The target is a ferrous iron transporter FeoA-like domain-containing protein: MKLEDMKCGDTATVVTVSGSGQLRKRVLDLGLTRGTEVKMIRIAPLGDPVEIELRGYRLTVRKTEASVIELENLVSASDRTESGEAAL

The starting binder is a nanobody: QLQLVESGGGLVQPGGSLRLSCEASGFISNILPTGWYRQAPGKQRELVAFITRLGYIPYADSVKGRFTISRDNAKNTVYLQMNSLRPEDTAIYYCAAEEIRGDGLIKYWGKGTPVTVSS

Co-folded model of the target and the binder:
Amino acid sequence: MKLEDMKCGDTATVVTVSGSGQLRKRVLDLGLTRGTEVKMIRIAPLGDPVEIELRGYRLTVRKTEASVIELENLVSASDRTESGEAAL
Amino acid sequence: QLQLVESGGGLVQPGGSLRLSCEASGFISNILPTGWYRQAPGKQRELVAFITRLGYIPYADSVKGRFTISRDNAKNTVYLQMNSLRPEDTAIYYCAAEEIRGDGLIKYWGKGTPVTVSS
Repeated sequence: MKLEDMKCGDTATVVTVSGSGQLRKRVLDLGLTRGTEVKMIRIAPLGDPVEIELRGYRLTVRKTEASVIELENLVSASDRTESGEAAL
Repeated sequence: QLQLVESGGGLVQPGGSLRLSCEASGFISNILPTGWYRQAPGKQRELVAFITRLGYIPYADSVKGRFTISRDNAKNTVYLQMNSLRPEDTAIYYCAAEEIRGDGLIKYWGKGTPVTVSS
């Protein structure tokens, strides 16, 4: 899964950064390296840009950058508790 | 090769202060994220404070308000001001710098400087 798939409150860990050239370099320079834990803080109304938290500070990330950041160990903040009443 | 040399450790009474220094040589370390870790006997090495590439400074919760990390780029030196020291702060303090390699980081470690806070 990728950073662009996160919802507000989700946490996950960076696995790898795909892509090449200056896009990849910028993503790594922002601190989005393998093993870094990230939290989704805010998503702009059109899904771009997004604000994340990592290592105790916050960054704004464009959708193009979010699309090359591969994650593992996703934990959804709201996924379980709001499944509510599906019956009927 | 990058070399990190810590200094300023020693024996201090509870409530006292120490200032640790980490001087880098071998290339311009002021462009690398640099910080401090510590390891008490029988425990795992833990983050104390770190200066990121963007200049943000995460601290361990146990040292917030007591420790301050700073950088002097002209001297290629990172400092850790440790105030209100407690016996629990007793450890070997290591300077570390990070270099991006591939998708990950390579850490460079100093030899460490011992700090003892005795009651």

The site combines a target helix carrying Arg24, Lys25, Leu28, Asp29 and Leu30, the following loop with Gly31, Thr33 and Arg34, and a second loop at Arg55 and Gly56 that runs into a strand bearing Tyr57 and Leu59. Both chains are numbered sequentially, without an antibody scheme. The structures are models, and every statement about binding is a prediction computed from them, not a measurement.

At the outset, CDR2 of the binder rests Thr52 and Tyr56 against target Tyr57, and Arg53 against target Asp29. In CDR3, Glu98 pairs with target Arg55, Ile100 lies on target Leu28, Leu105 meets target Thr33, and the Gly102 backbone hydrogen-bonds to target Arg24. Binder Asp103 forms a salt bridge with that same arginine and hydrogen-bonds to the target's Thr16 and Arg34 backbone.

The first mutant changes binder Phe50 to Tyr, Leu54 to Ile and Gly104 to Tyr, and is predicted to weaken binding. The original residues only graze the target: Phe50 at target Arg55, Leu54 at target Leu30, and Gly104 at target Thr33 and Arg34. The mutant cannot be placed with confidence, so its contacts offer no explanation and no single substitution can be blamed. The starting design remains the current lead.

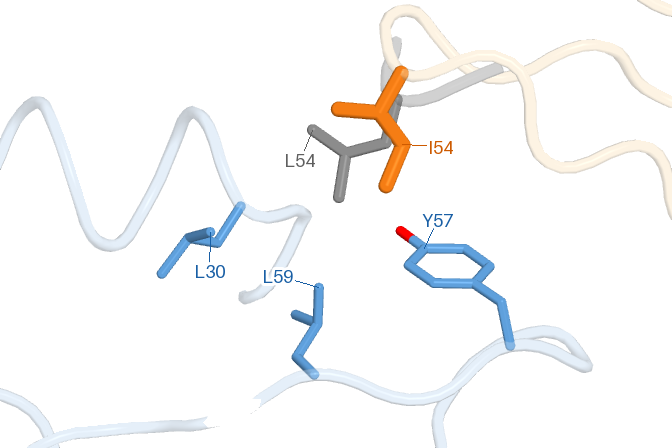
Binder Leu54 to Ile, laid onto the earlier pose near target Leu30, Tyr57 and Leu59, with the old side chain gray, the new one orange and target residues blue. Each close-up shows one of several predicted models, with close polar atoms joined by dashes; some don't hold up in repeat predictions, and the text doesn't count them.

Changing binder Pro33 to Leu, in CDR1, is predicted to strengthen binding greatly. The proline makes no consistent contact, and the leucine only brushes target Arg55, but the surroundings change. Binder Leu32 now settles against target Asp29 and Gly31, and binder Phe50 against target Arg55, while binder Glu98 loses its salt bridge. Proline restricts the backbone, so replacing it may let CDR1 seat itself better. This mutant becomes the current lead.

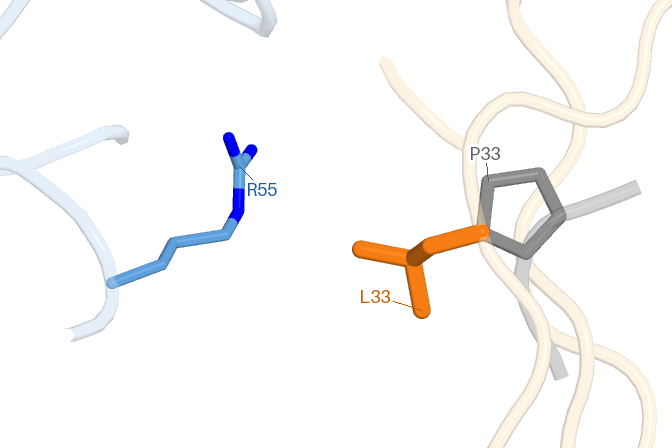
Binder Pro33 to Leu, beside target Arg55.

With binder Tyr56 to Trp, in CDR2, computed binding goes down sharply. In the current lead, the tyrosine lies against both Tyr57 and Leu59 on the target strand, whereas the mutant has no reliable pose. Tryptophan is also aromatic, but its larger ring system may not fit that surface.

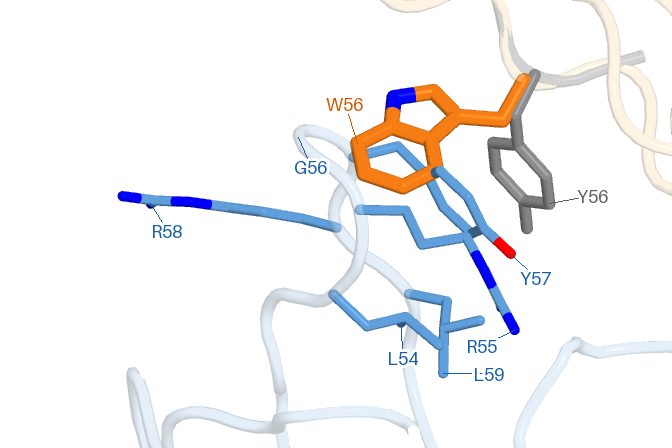
Binder Tyr56 to Trp, laid onto the earlier pose, with target Leu54 through Leu59.

Combining binder Leu33 to Gln, Ile100 to Val and Gly102 to Asp is expected to hurt badly. No dependable pose emerges, so we can reason only from the old contacts. Glutamine puts a polar group near target Arg55, valine shortens the side chain that reaches target Leu28, and aspartate could stiffen the backbone that bonds to target Arg24. Any of these might contribute.

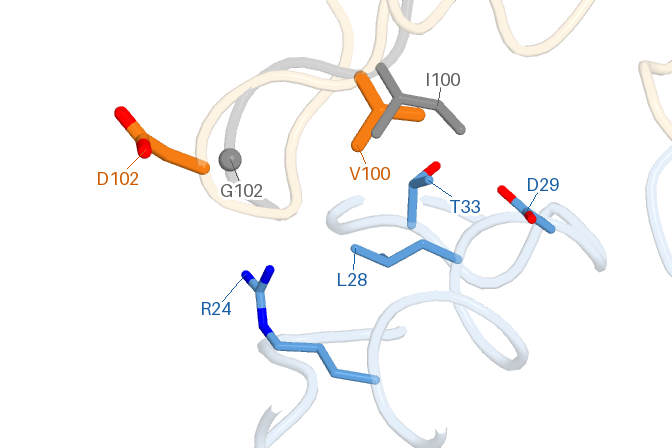
Binder Gly102 to Asp and Ile100 to Val, with target Arg24, Leu28, Asp29 and Thr33.

Binder Phe50 to Pro, in CDR2, is predicted to impair binding. The phenyl ring rests on target Arg55 and Tyr57, while proline holds no stable contact with the target. The hydrogen bond from binder Gly102 to target Arg24 also disappears, which suggests that losing the ring, or constraining the backbone here, disturbs the fit as far away as CDR3.

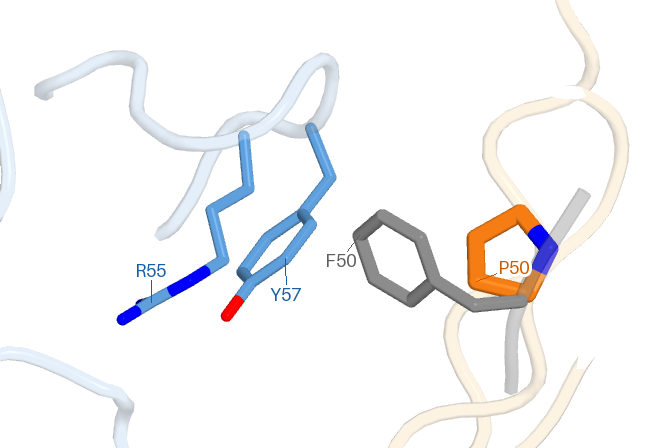
Binder Phe50 to Pro, with target Arg55 and Tyr57.

Computed binding drops steeply on changing binder Tyr56 to Asp. A ring that covers target Tyr57 and Leu59 gives way to a short, charged side chain, and the model no longer settles on a trustworthy pose. A carboxylate is costly to strip of water and probably suits this largely nonpolar patch poorly.

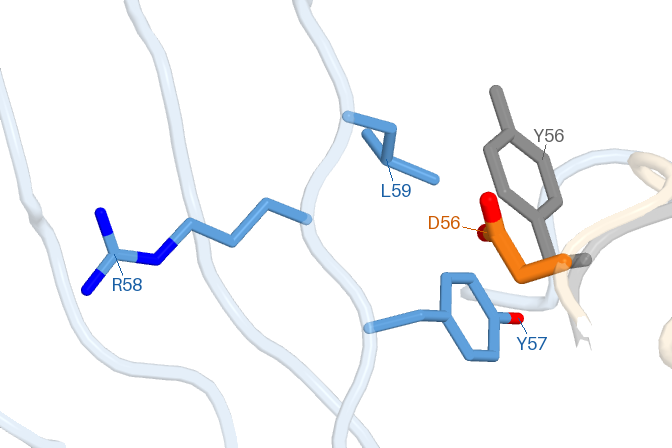
Binder Tyr56 to Asp, laid onto the earlier pose beside target Tyr57, Arg58 and Leu59.

In CDR3, binder Leu105 to Val is expected to help. Both side chains sit against target Thr33, so the local contact is preserved. The visible difference is that binder Glu98 regains its salt bridge with target Arg55, perhaps because the smaller valine leaves the pair room to meet. Val105 joins Leu33 in the current lead.

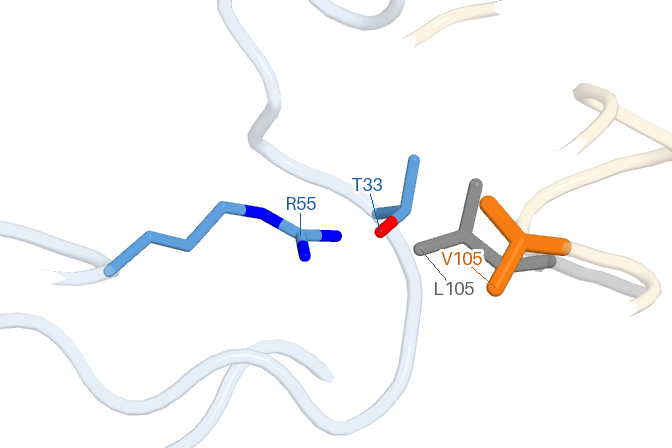
Binder Leu105 to Val, with target Thr33 and Arg55.

The next mutant carries binder Asn30 to Ser, Leu32 to Phe and Gly104 to Asp, and is predicted to weaken binding severely. Beforehand, binder Asn30 has no lasting contact, Leu32 lies on target Asp29 and Gly31, and Gly104 skims target Thr33 and Arg34. Afterward, the pose is too uncertain to read. Position 32 is the most engaged and so a natural suspect, but this mutant cannot separate the three.

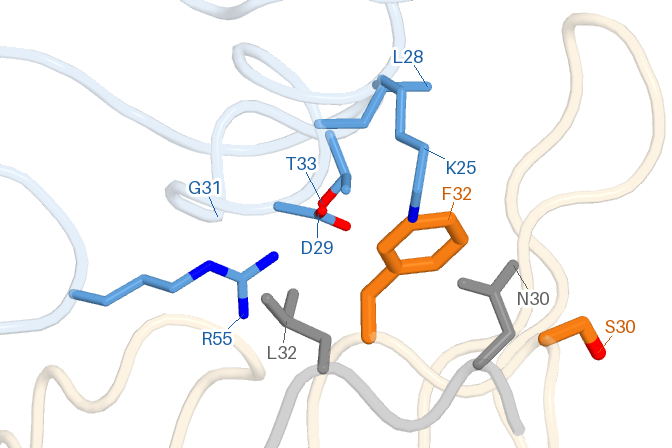
Binder Leu32 to Phe and Asn30 to Ser, with target residues including Lys25, Leu28, Asp29 and Gly31.

For binder Tyr56 to Thr, computed binding goes down by a wide margin. Threonine still meets target Tyr57 but no longer reaches target Leu59. The likely reading is that this position needs enough length and surface to span both strand residues.

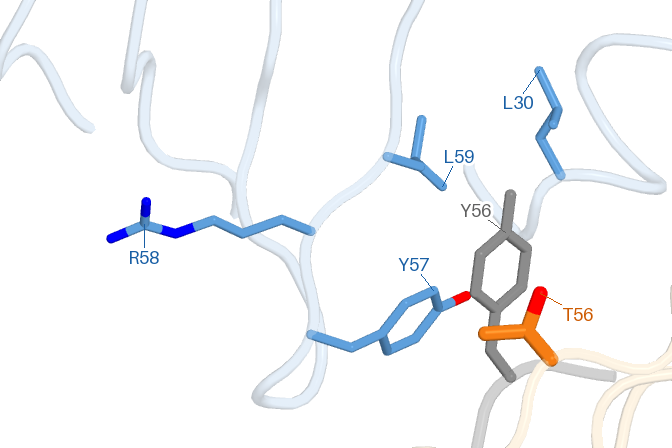
Binder Tyr56 to Thr, with target Leu30, Tyr57, Arg58 and Leu59.

Together, binder Arg53 to Lys, Pro58 to Asn and Arg101 to Glu are predicted to improve binding. In CDR2, Lys53 behaves like the arginine, pressing against target Asp29 and forming a salt bridge with it, while staying close to the like charge of target Lys25. Pro58 lies on target Gly56 and Tyr57; the asparagine keeps the first contact, gives up the second and adds a hydrogen bond to the backbone of target Arg55. Position 101, in CDR3, makes no regular contact either way.

The new hydrogen bond is an appealing explanation, and less positive charge may also suit this arginine-rich site, but neither effect is isolated. All three substitutions pass into the current lead.

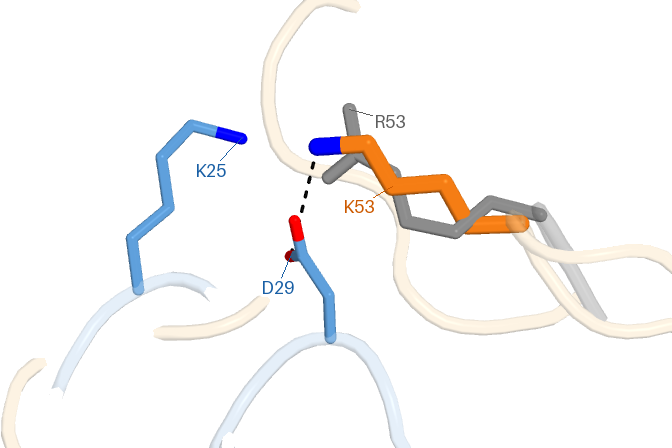
Binder Arg53 to Lys, with target Lys25 and Asp29.

On this background, binder Tyr56 to Val is expected to hurt. Like threonine, valine retains target Tyr57 and loses target Leu59, and binder Asn58 also stops resting on target Gly56. Being hydrophobic is apparently not enough when the side chain is this short.

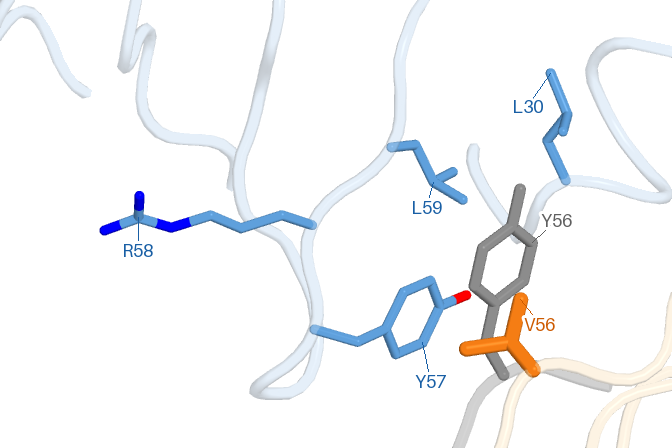
Binder Tyr56 to Val, with target Leu30, Tyr57, Arg58 and Leu59.

Taken alone, binder Leu32 to Phe lowers computed binding. The phenylalanine lies against target Asp29 and Gly31 just as leucine does, so the contacts do not explain the loss. A rigid, flat ring may simply match the end of the helix less well.

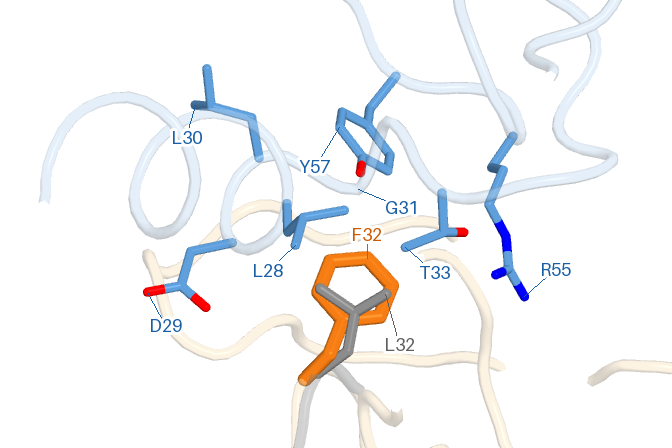
Binder Leu32 to Phe, with target Leu28 through Gly31, Thr33, Arg55 and Tyr57.

Binder Leu54 to Ile, now on its own, is predicted to impair binding substantially. In the current lead, this CDR2 leucine sits against both Asp29 and Leu30 of the target helix, and isoleucine keeps only Leu30. The two side chains are isomers, so the cost probably comes from shape, with isoleucine branching closer to the backbone.

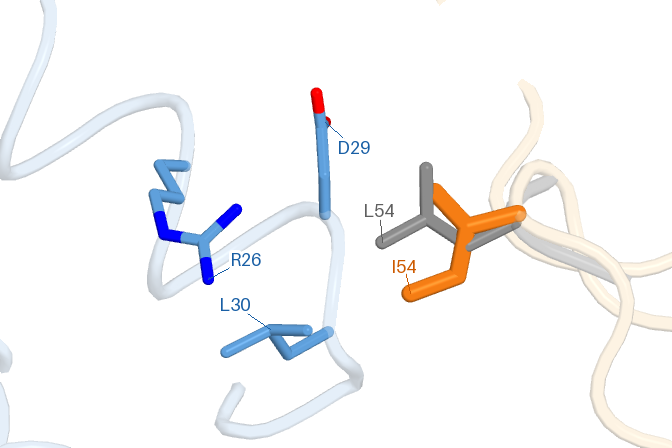
Binder Leu54 to Ile, with target Arg26, Asp29 and Leu30.

Changing binder Asn58 to Asp brings a large fall in computed binding. The hydrogen bond to the target Arg55 backbone is gone, and the aspartate only grazes target Arg55 and Gly56. Binder Asp103 also loses its salt bridge with target Arg24. An amide can donate a hydrogen bond to a backbone carbonyl and a carboxylate cannot, which plausibly explains why residues so alike in shape fare so differently.

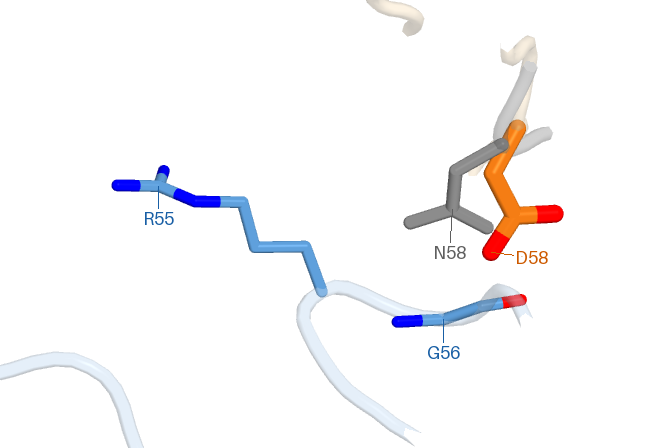
Binder Asn58 to Asp, with target Arg55 and Gly56.

Binder Gly104 to Tyr, in CDR3, leaves computed binding essentially unchanged. Where glycine lightly touches target Thr33 and Arg34, tyrosine leans on Arg34, but the added contact brings no clear benefit and the current lead keeps glycine. This makes Leu54 to Ile a likelier cause of the first mutant's loss than Gly104 to Tyr, although the background differs and Phe50 to Tyr has not been tested alone.

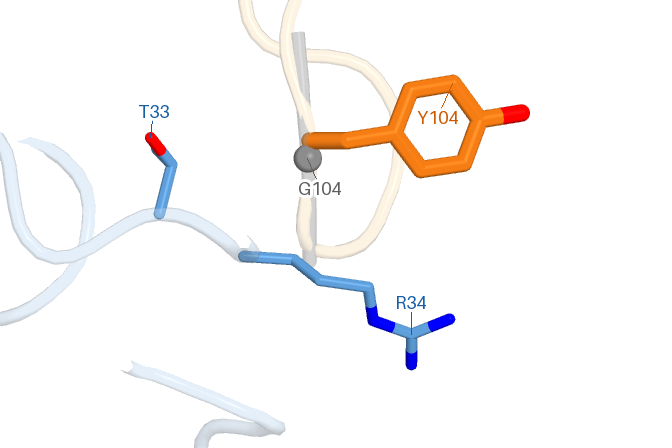
Binder Gly104 to Tyr, with target Thr33 and Arg34.

A mutant with binder Leu32 to Tyr, Ile57 to Val and Glu98 to Asp is expected to hurt considerably. In the current lead, Leu32 rests on target Asp29 and Gly31, Ile57 just brushes target Tyr57, and Glu98 pairs with target Arg55. The mutant yields no convincing pose. Another ring at position 32 may fit poorly, and the shorter acid may fall short of the arginine, but the effects cannot be told apart.

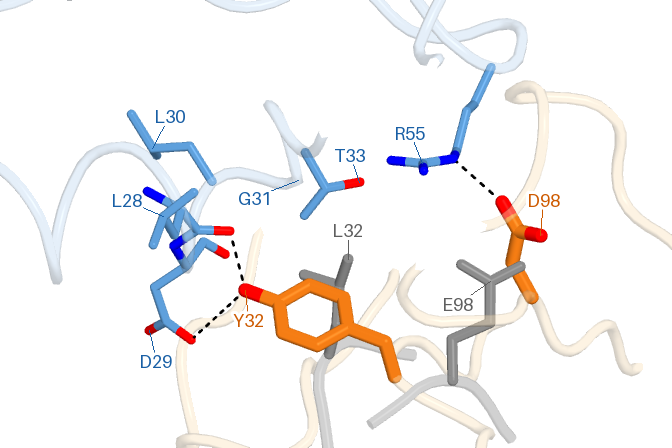
Binder Leu32 to Tyr and Glu98 to Asp, with target Leu28 through Gly31, Thr33 and Arg55.

The best design of the series carries Pro33 to Leu, Arg53 to Lys, Pro58 to Asn, Arg101 to Glu and Leu105 to Val. Its interface is modeled with confidence, and it is predicted to bind far better than the start.

Its sequence is: QLQLVESGGGLVQPGGSLRLSCEASGFISNILLTGWYRQAPGKQRELVAFITKLGYINYADSVKGRFTISRDNAKNTVYLQMNSLRPEDTAIYYCAAEEIEGDGVIKYWGKGTPVTVSS

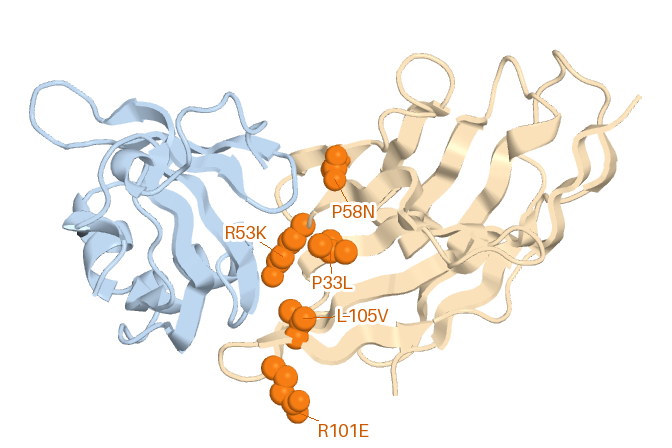
The whole final complex, with the target pale blue, the binder pale orange and the side chains that differ from the start as orange spheres.

Against this target, the predictions favor closely fitted nonpolar side chains supported by specific polar contacts. At the target helix and its end, they prefer leucine at binder positions 32 and 54, with Ile100 covering target Leu28. Across target Arg55 to Leu59, they favor binder Phe50, a tyrosine at 56 that spans target Tyr57 and Leu59, and a hydrogen-bond donor such as asparagine at 58. Leucine at binder position 33 and valine at 105 are also preferred, apparently for what they allow other residues to do. The best model pairs binder Lys53, Glu98 and Asp103 with target Asp29, Arg55 and Arg24, respectively, though no single substitution tests these pairs, and binder position 104 tolerates tyrosine without gain.

The binder changes to avoid, by these predictions, are proline at 33 or 50, an aromatic ring at 32, isoleucine at 54, aspartate at 58, and either a short side chain or tryptophan at 56.